Scientist: The target is a C6 domain-containing protein from an unclassified Panagrolaimus: MAGPISMTGGCNTVTITCTAQTAGFDIYMDFDNGANNPDTNQMNPVAALLTCNAAGAWEYMSGIAMASYQITTISCFEYDPG

The starting antibody Fv, numbered sequentially along each of VH and VL, is: VH: DVQLQESGPSLVKPSQTLSLTCSVTGDSLTRNIWSWIRKFPGNRLEYMGYVSFRGYTVYNPSLKSRISITRDTSKNQYYLDLNSVTTEDTATYYCANGHGRYWGQGTLVTVSA VL: DIVLTQSPATLSVTPGNSVSLSCRASQSVDNGLHWYQQKSHESPRLLIKFASTLLSGIPSRFSGSGSGTDFTLSINSVETEDFGMYFCQQVYTQHETFGGGTKLEIK

Modelled complex:
């Protein structure tokens, strides 16, 4: 699930990776019970790089939104894409 | 067998809302990602958006102010509403699963006064 | 948005010859690229998923290659049933896009 933790500029980063356990299936990852999702989201595996902010909360940087936002939960669904 | 079928009116007047239904059999709306795609005259395809496992939606930014995708899991149907249509919205509309393995047959919607 | 440019726009071929169709992305999409065939009056038919994975039931004369920004669909020994439109689609980002298509027609 979680990727390696790194220390960059005094802030921890972590990569959360979900990998489908069933051959031929893909992963859909969402944040905060579906309120948001990573930019690349419908593959196998799906990974999200998170950074900490000054308040100690995890943030996801979205290149599509050109913004970072806090997240509290991550869910992964494996599904048969066809 | 997963099957999708579009239904709705074939003629819509400008400024009105285009509303379509996709009926799905052979899979549950909560077990996949479900999308709408349209094909314009001249063979250009446009991805319109999808509804996900929890019912959240992602829309093509060019349509974001006019599009709504909703679903009814008890009927295993999902819907497209496109507001304020113009003749440029004339197209064949398809429903499909997330990565396009299964498609409906498509329905031509003409926007004309 | 990621723009997919397909070339050539039209490709004329005598059955039995082989062809390659190009799809180029404006930025990397890794292997998140699908290929479709669409014949007149039919829905699109998925041929290749994730750049190179041939779908079950698609003839082995079809193959896909490439990653990043440059992708190729190859058809060995074109058959008369292969004529029609071919589209690429990027599925790397949630704002998925299609290429403009290549028309494969009889020479």
């Amino acid at each position: 699930m979680a990727g390696p933790i790194s220390m960059t500029g005094g802030c921890n980063t972590v990569t959360i990776t979900c990998t489908a356990q069933t051959a031929g299936f893909d992963i859909y990852m969402d944040f905060d019970n579906g309120a948001n999702n990573p930019d690349t989201n419908q593959m196998n595996p799906v990974a999200a790089l998170l950074t900490c902010n000054a308040a100690g909360a995890w943030e996801y940087m979205s290149g599509i939104a050109m913004a970072s936002y806090q997240i509290t939960t991550i869910s992964c669904f494996e599904y048969d894409p066809g | 067998d997963v099957q999708l079928q579009e239904s709705g009116p074939s003629l819509v007047k400008p400024s009105q809302t285009l509303s379509l239904t996709c009926s799905v059999t052979g899979d549950s709306l909560t077990r996949n990602i479900w999308s709408w795609i349209r094909k314009f005259p001249g063979n250009r395809l446009e991805y319109m958006g999808y509804v996900s496992f929890r019912g959240y939606t992602v829309y093509n930014p060019s349509l974001k102010s006019r599009i709504s995708i909703t679903r009814d899991t008890s009927k295993n149907q999902y819907y497209l509403d496109l507001n304020s249509v113009t003749t440029e919205d004339t197209a064949t509309y398809y429903c499909a699963n997330g990565h396009g393995r299964y498609w409906g047959q498509g329905t031509l919607v003409t926007v004309s006064a | 948005d990621i723009v997919l440019t397909q070339s050539p726009a039209t490709l004329s071929v005598t059955p039995g010859n082989s062809v390659s169709l190009s799809c180029r992305a404006s930025q990397s999409v890794d292997n998140g690229l699908h290929w479709y065939q669409q014949k007149s009056h039919e829905s699109p038919r998925l041929l290749i998923k994730f750049a190179s994975t041939l779908l079950s039931g698609i003839p082995s004369r079809f193959s896909g290659s490439g990653s990043g920004t440059d992708f190729t669909l190859s058809i060995n020994s074109v058959e008369t049933e292969d004529f029609g439109m071919y589209f690429c689609q990027q599925v790397y980002t949630q704002h998925e896009t299609f290429g403009g298509g290549t028309k494969l027609e009889i020479k």

Colleague: Every structure and outcome here is computed, not measured.

Scientist: VH H99, in CDR-H3, rests against target Q42 and hydrogen-bonds to its backbone. Is predicted binding worse or better with H to M at position 99?

Colleague: Worse. The methionine touches target P81 instead. Its side chain cannot replace the histidine's hydrogen bond, which probably explains the loss.

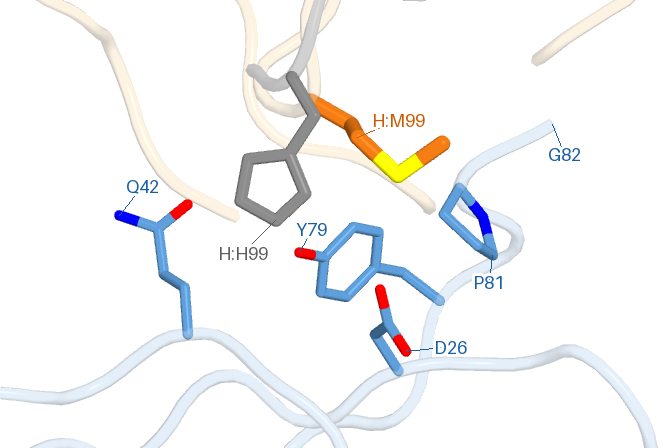
H to M at VH position 99, with the old side chain gray, the new one orange, and target residues including Q42 and P81 blue. Dashes in these pictures mark polar contacts in a single prediction; the text follows the consensus of the predictions, so the two can differ.

Scientist: Next come I to K at VH position 33 and F to H at VH position 53. Both original residues touch target Y28 and Y79; I33 also reaches target Q42, and F53 target F77. True or false: this mutant is predicted to bind less well than the parent.

Colleague: True, by a wide margin, and it has no reliable pose. More polar side chains may suit this aromatic patch poorly, though the two effects cannot be separated.

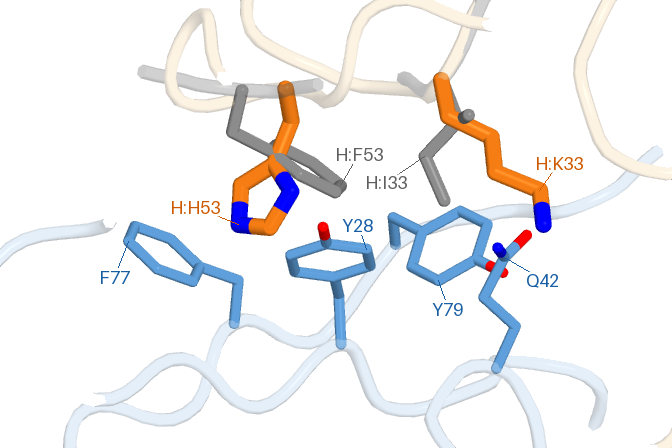
I to K at VH position 33 and F to H at 53, laid onto the parent's pose beside target Y28, Q42, F77 and Y79.

Scientist: VH R54, in CDR-H2, forms a salt bridge with target D30, hydrogen-bonds to S75, and touches N33 and F77. What should R to D at position 54 do to engagement?

Colleague: Probably weaken it greatly. The mutant's placement is uncertain, but aspartate would forfeit the salt bridge and likely repel target D30.

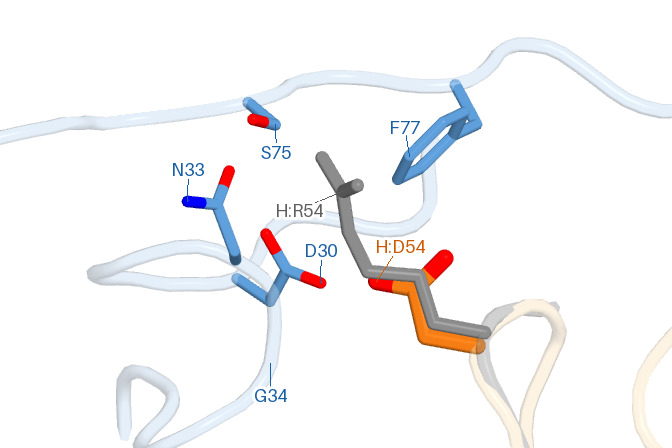
R to D at VH position 54, with target D30, N33, S75 and F77.

Scientist: VH R101 touches target G82, and VL F50 lies against target D26 and M43. Does R to W at VH position 101, with F to Y at VL position 50, compromise recognition?

Colleague: No, predicted recognition is about the same, so the parent stays. Both keep their contacts, the tryptophan adds target P81, and the tyrosine hydrogen-bonds to target D26. VL E96 also bonds to target Q42. The new hydrogen bonds may merely replace bonds to water.

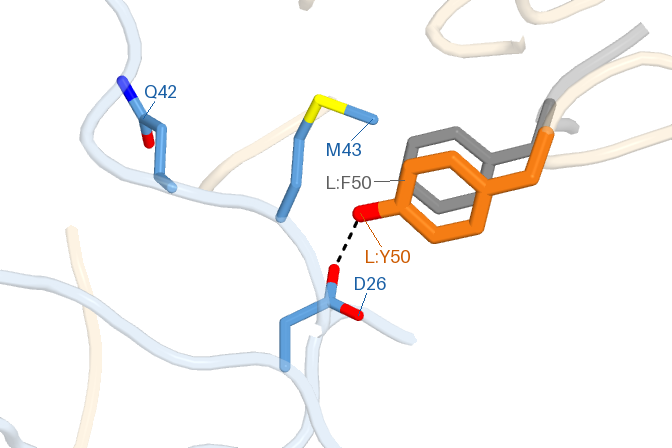
F to Y at VL position 50, with target D26, Q42 and M43.

Scientist: Take R to I at VH position 54, the partner of target D30, with E to W at VL position 96, which grazes target Q42. Is modelled binding worse or better?

Colleague: Far worse, with no dependable pose. Isoleucine cannot form the salt bridge and tryptophan may crowd the interface; either could be responsible.

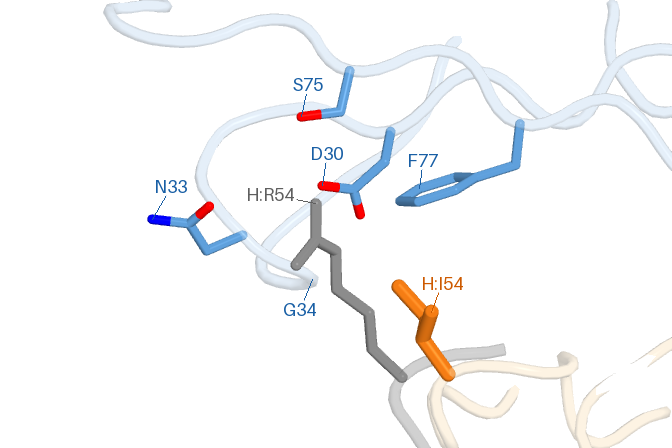
R to I at VH position 54, with target D30, N33, S75 and F77.

Scientist: Back at the VH pair covering target Y28 and Y79, the swaps are I to F at position 33 and F to P at position 53. True or false: predicted binding falls below the parent's.

Colleague: True, and the new contacts are uncertain. Phenylalanine may be too bulky at 33, while proline removes an aromatic ring and could distort CDR-H2.

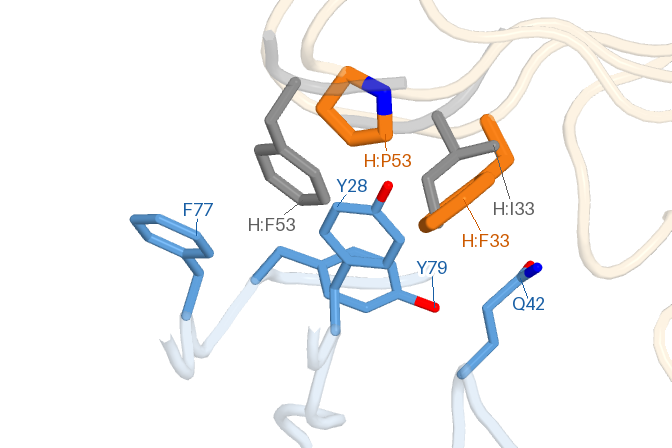
I to F at VH position 33 and F to P at 53, with target Y28, Q42, F77 and Y79.

Scientist: Predict the consequence of R to N at VH position 54, again replacing the arginine that pairs with target D30.

Colleague: Probably weaker engagement. No clear pose emerges, but the penalty is smaller than with aspartate. That suggests losing the long, positive side chain hurts, and a negative charge hurts further.

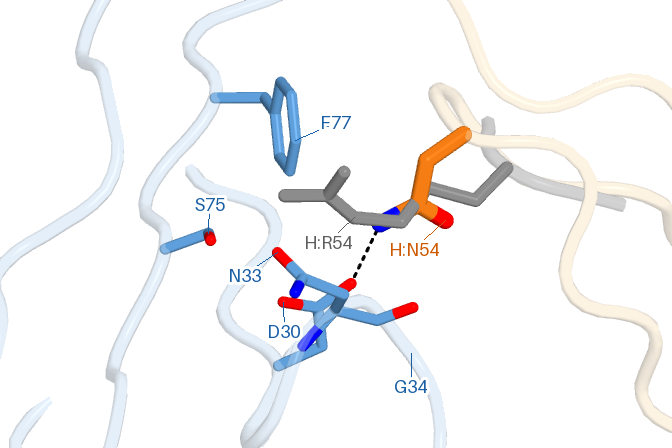
R to N at VH position 54, with target D30, N33, S75 and F77.

Scientist: VH F53 nestles against target Y28, F77 and Y79. Does F to A at position 53 alone compromise recognition?

Colleague: Yes, severely, in the prediction. The mutant cannot be placed reliably; presumably a methyl group is too small to cover three aromatic rings.

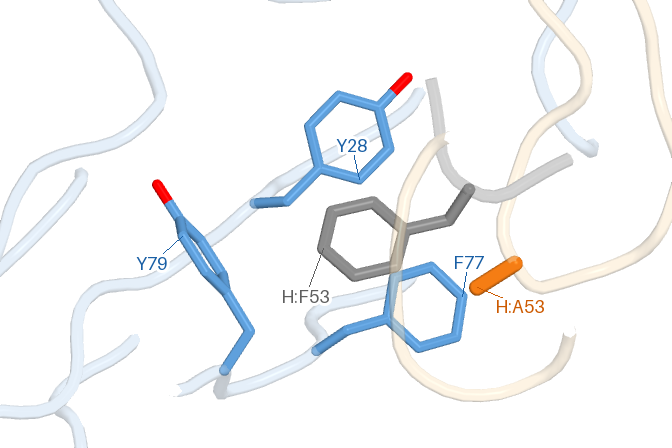
F to A at VH position 53, with target Y28, F77 and Y79.

Scientist: VH L29, in CDR-H1, makes no lasting target contact. Is binding expected to be worse or better with L to I at position 29?

Colleague: Better, and this mutant becomes the parent. Isoleucine makes no lasting contact either, and VL F50 loses touch with target D26, so the contacts do not explain the gain.

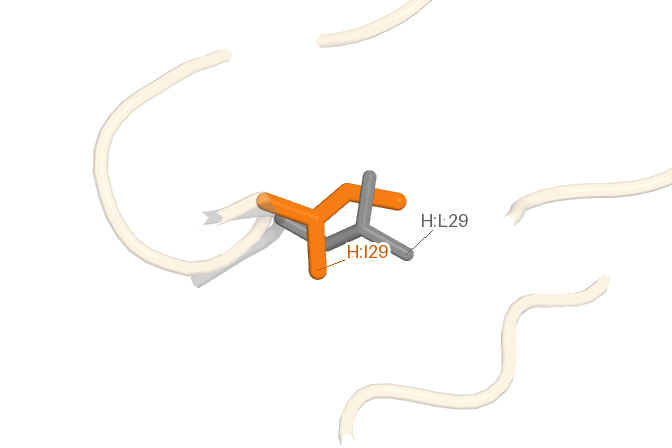
L to I at VH position 29, with no target residue near enough to draw.

Scientist: VH I33 sits against target Y28, Q42 and Y79. True or false: with I to E at position 33, predicted binding no longer matches the parent's.

Colleague: True, it falls far short, and the pose is unresolved. Burying a carboxylate against two tyrosine rings is probably costly.

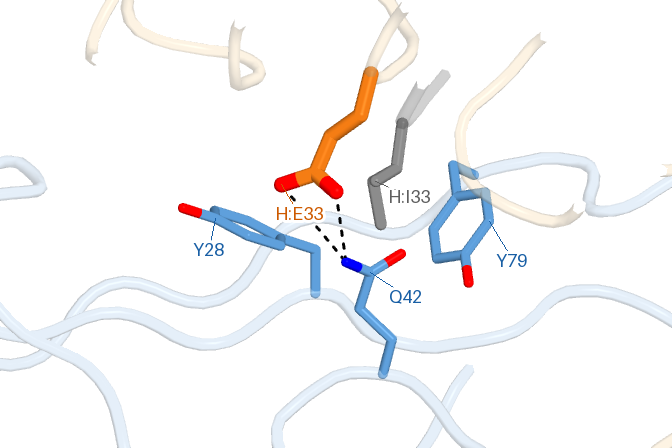
I to E at VH position 33, with target Y28, Q42 and Y79.

Scientist: VH S52, in CDR-H2, touches target Y28. What is the prediction for S to A at position 52?

Colleague: Probably stronger engagement, and the swap is carried forward. Alanine keeps that contact, while VH R54 gains target G34 and VH Y56 gains target N37. The serine made no hydrogen bond to the target, so a nonpolar methyl may suit the ring better.

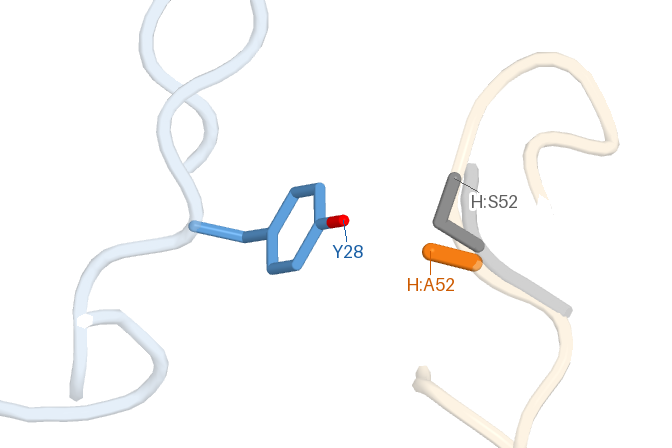
S to A at VH position 52, with target Y28.

Scientist: Does F to T at VH position 53, facing target Y28, F77 and Y79, compromise recognition?

Colleague: Yes, predicted recognition suffers. Threonine touches target Y28 and hydrogen-bonds to it through side chain and backbone, but gives up F77 and Y79. VH Y50 loses target Y28, and VH I33 loses target Q42. New contacts elsewhere, including a salt bridge from VL K49 to target D26, apparently cannot compensate.

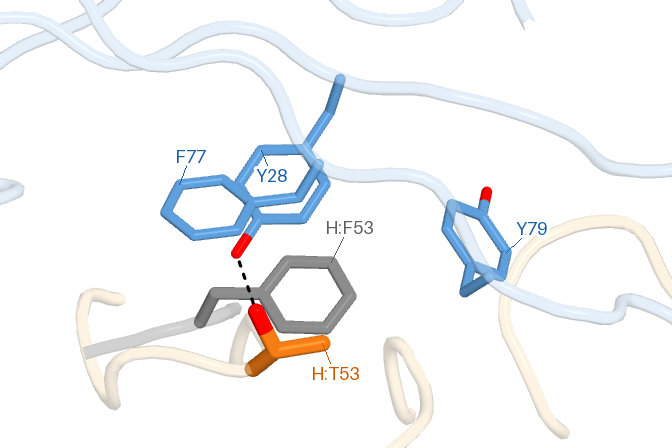
F to T at VH position 53, with target Y28, F77 and Y79.

Scientist: VH Y56 lies along the target loop from G34 to N37, hydrogen-bonding to N36 and N37, while VL D30 has no persistent contact. Is predicted binding worse or better with Y to G at VH position 56 and D to S at VL position 30?

Colleague: Better, and both swaps enter the parent. The glycine only brushes target G34, and the serine has no persistent contact. VH R54 trades its contact with target G34 for a hydrogen bond to N33. Glycine may let CDR-H2 settle differently, but neither swap can be credited alone.

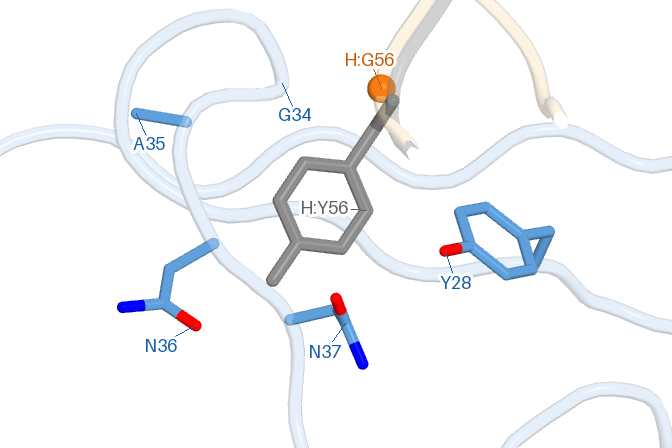
Y to G at VH position 56, with target Y28 and G34 through N37.

Scientist: In CDR-L3, VL H95 touches target I64 and VL E96 grazes target Q42. True or false: H to Y at position 95, with E to Y at position 96, lowers predicted binding.

Colleague: True, sharply. Yet VL Y95 keeps target I64, VL Y96 hydrogen-bonds to target Q42, and VH Y50 gains a bond to target N41. These contacts leave the drop unexplained.

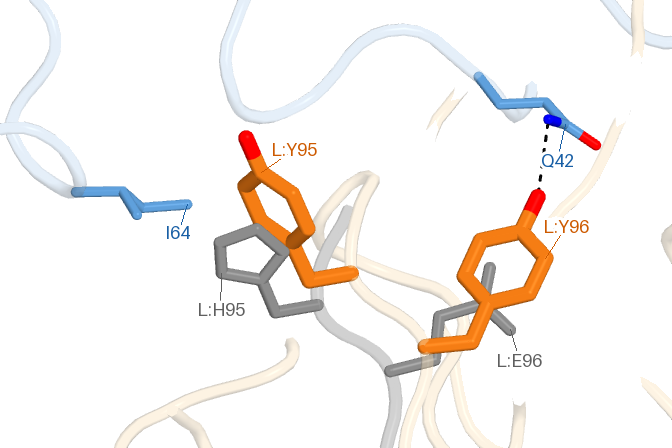
H to Y at VL position 95 and E to Y at 96, with target Q42 and I64.

Scientist: VL Y92, in the same loop, leans on target T40. Predict the consequence of Y to V at position 92.

Colleague: Probably much weaker engagement. Valine makes a backbone hydrogen bond with target T40 and touches I64, but VL Q94 loses both its backbone bond to target D39 and its contact with I64. The branched side chain may shift CDR-L3 out of register.

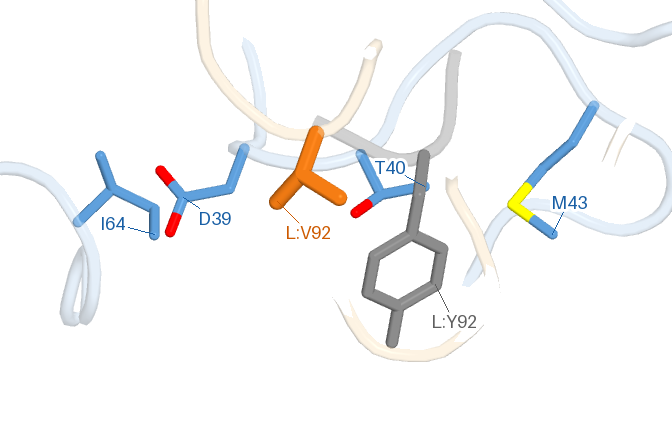
Y to V at VL position 92, with target D39, T40, M43 and I64.

Scientist: VH R31, in CDR-H1, only skims target Y79. Does R to K at position 31 compromise recognition?

Colleague: No, predicted recognition is essentially unaffected, and the parent stays. Lysine skims the same residue and keeps the charge, probably changing little at this edge.

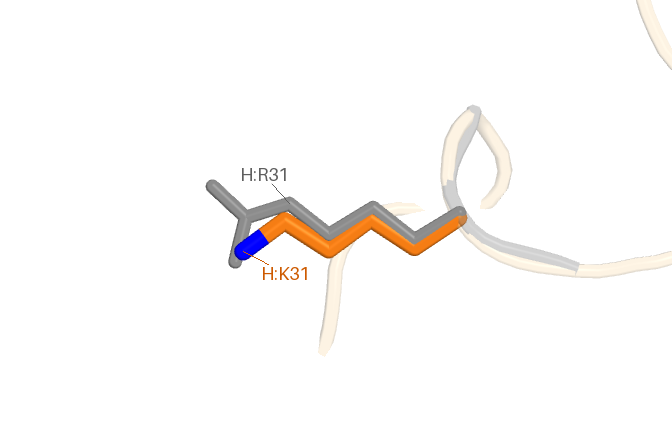
R to K at VH position 31, with no target residue near enough to draw.

Scientist: Which design is best overall?

Colleague: The one with L to I at position 29, S to A at 52 and Y to G at 56 in VH, plus D to S at position 30 in VL. It has a confidently modelled interface and is predicted to bind far better than the start: VH: DVQLQESGPSLVKPSQTLSLTCSVTGDSITRNIWSWIRKFPGNRLEYMGYVAFRGGTVYNPSLKSRISITRDTSKNQYYLDLNSVTTEDTATYYCANGHGRYWGQGTLVTVSA VL: DIVLTQSPATLSVTPGNSVSLSCRASQSVSNGLHWYQQKSHESPRLLIKFASTLLSGIPSRFSGSGSGTDFTLSINSVETEDFGMYFCQQVYTQHETFGGGTKLEIK

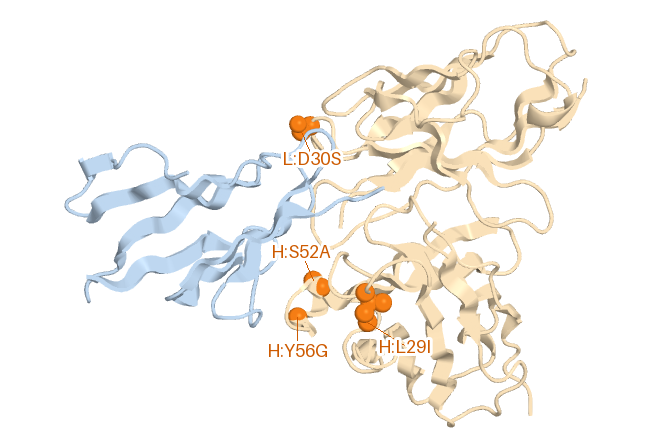
The final complex, target pale blue and binder pale orange, with side chains that differ from the start as orange spheres.

Scientist: So what does this target want from a binder?

Colleague: The predictions favor nonpolar cover for target Y28, F77 and Y79 on its strands: isoleucine at VH 33, alanine at VH 52 and phenylalanine at VH 53. They favor arginine at VH 54 to pair with target D30, histidine at VH 99 to bond with the backbone of target Q42, and VL Y92 and Q94 along the target loop around D39 and T40. They disfavor a charge at VH 33, a small residue at VH 53, a neutral or acidic one at VH 54, and paired tyrosines at VL 95 and 96. Extra contacts alone do not ensure better predicted binding.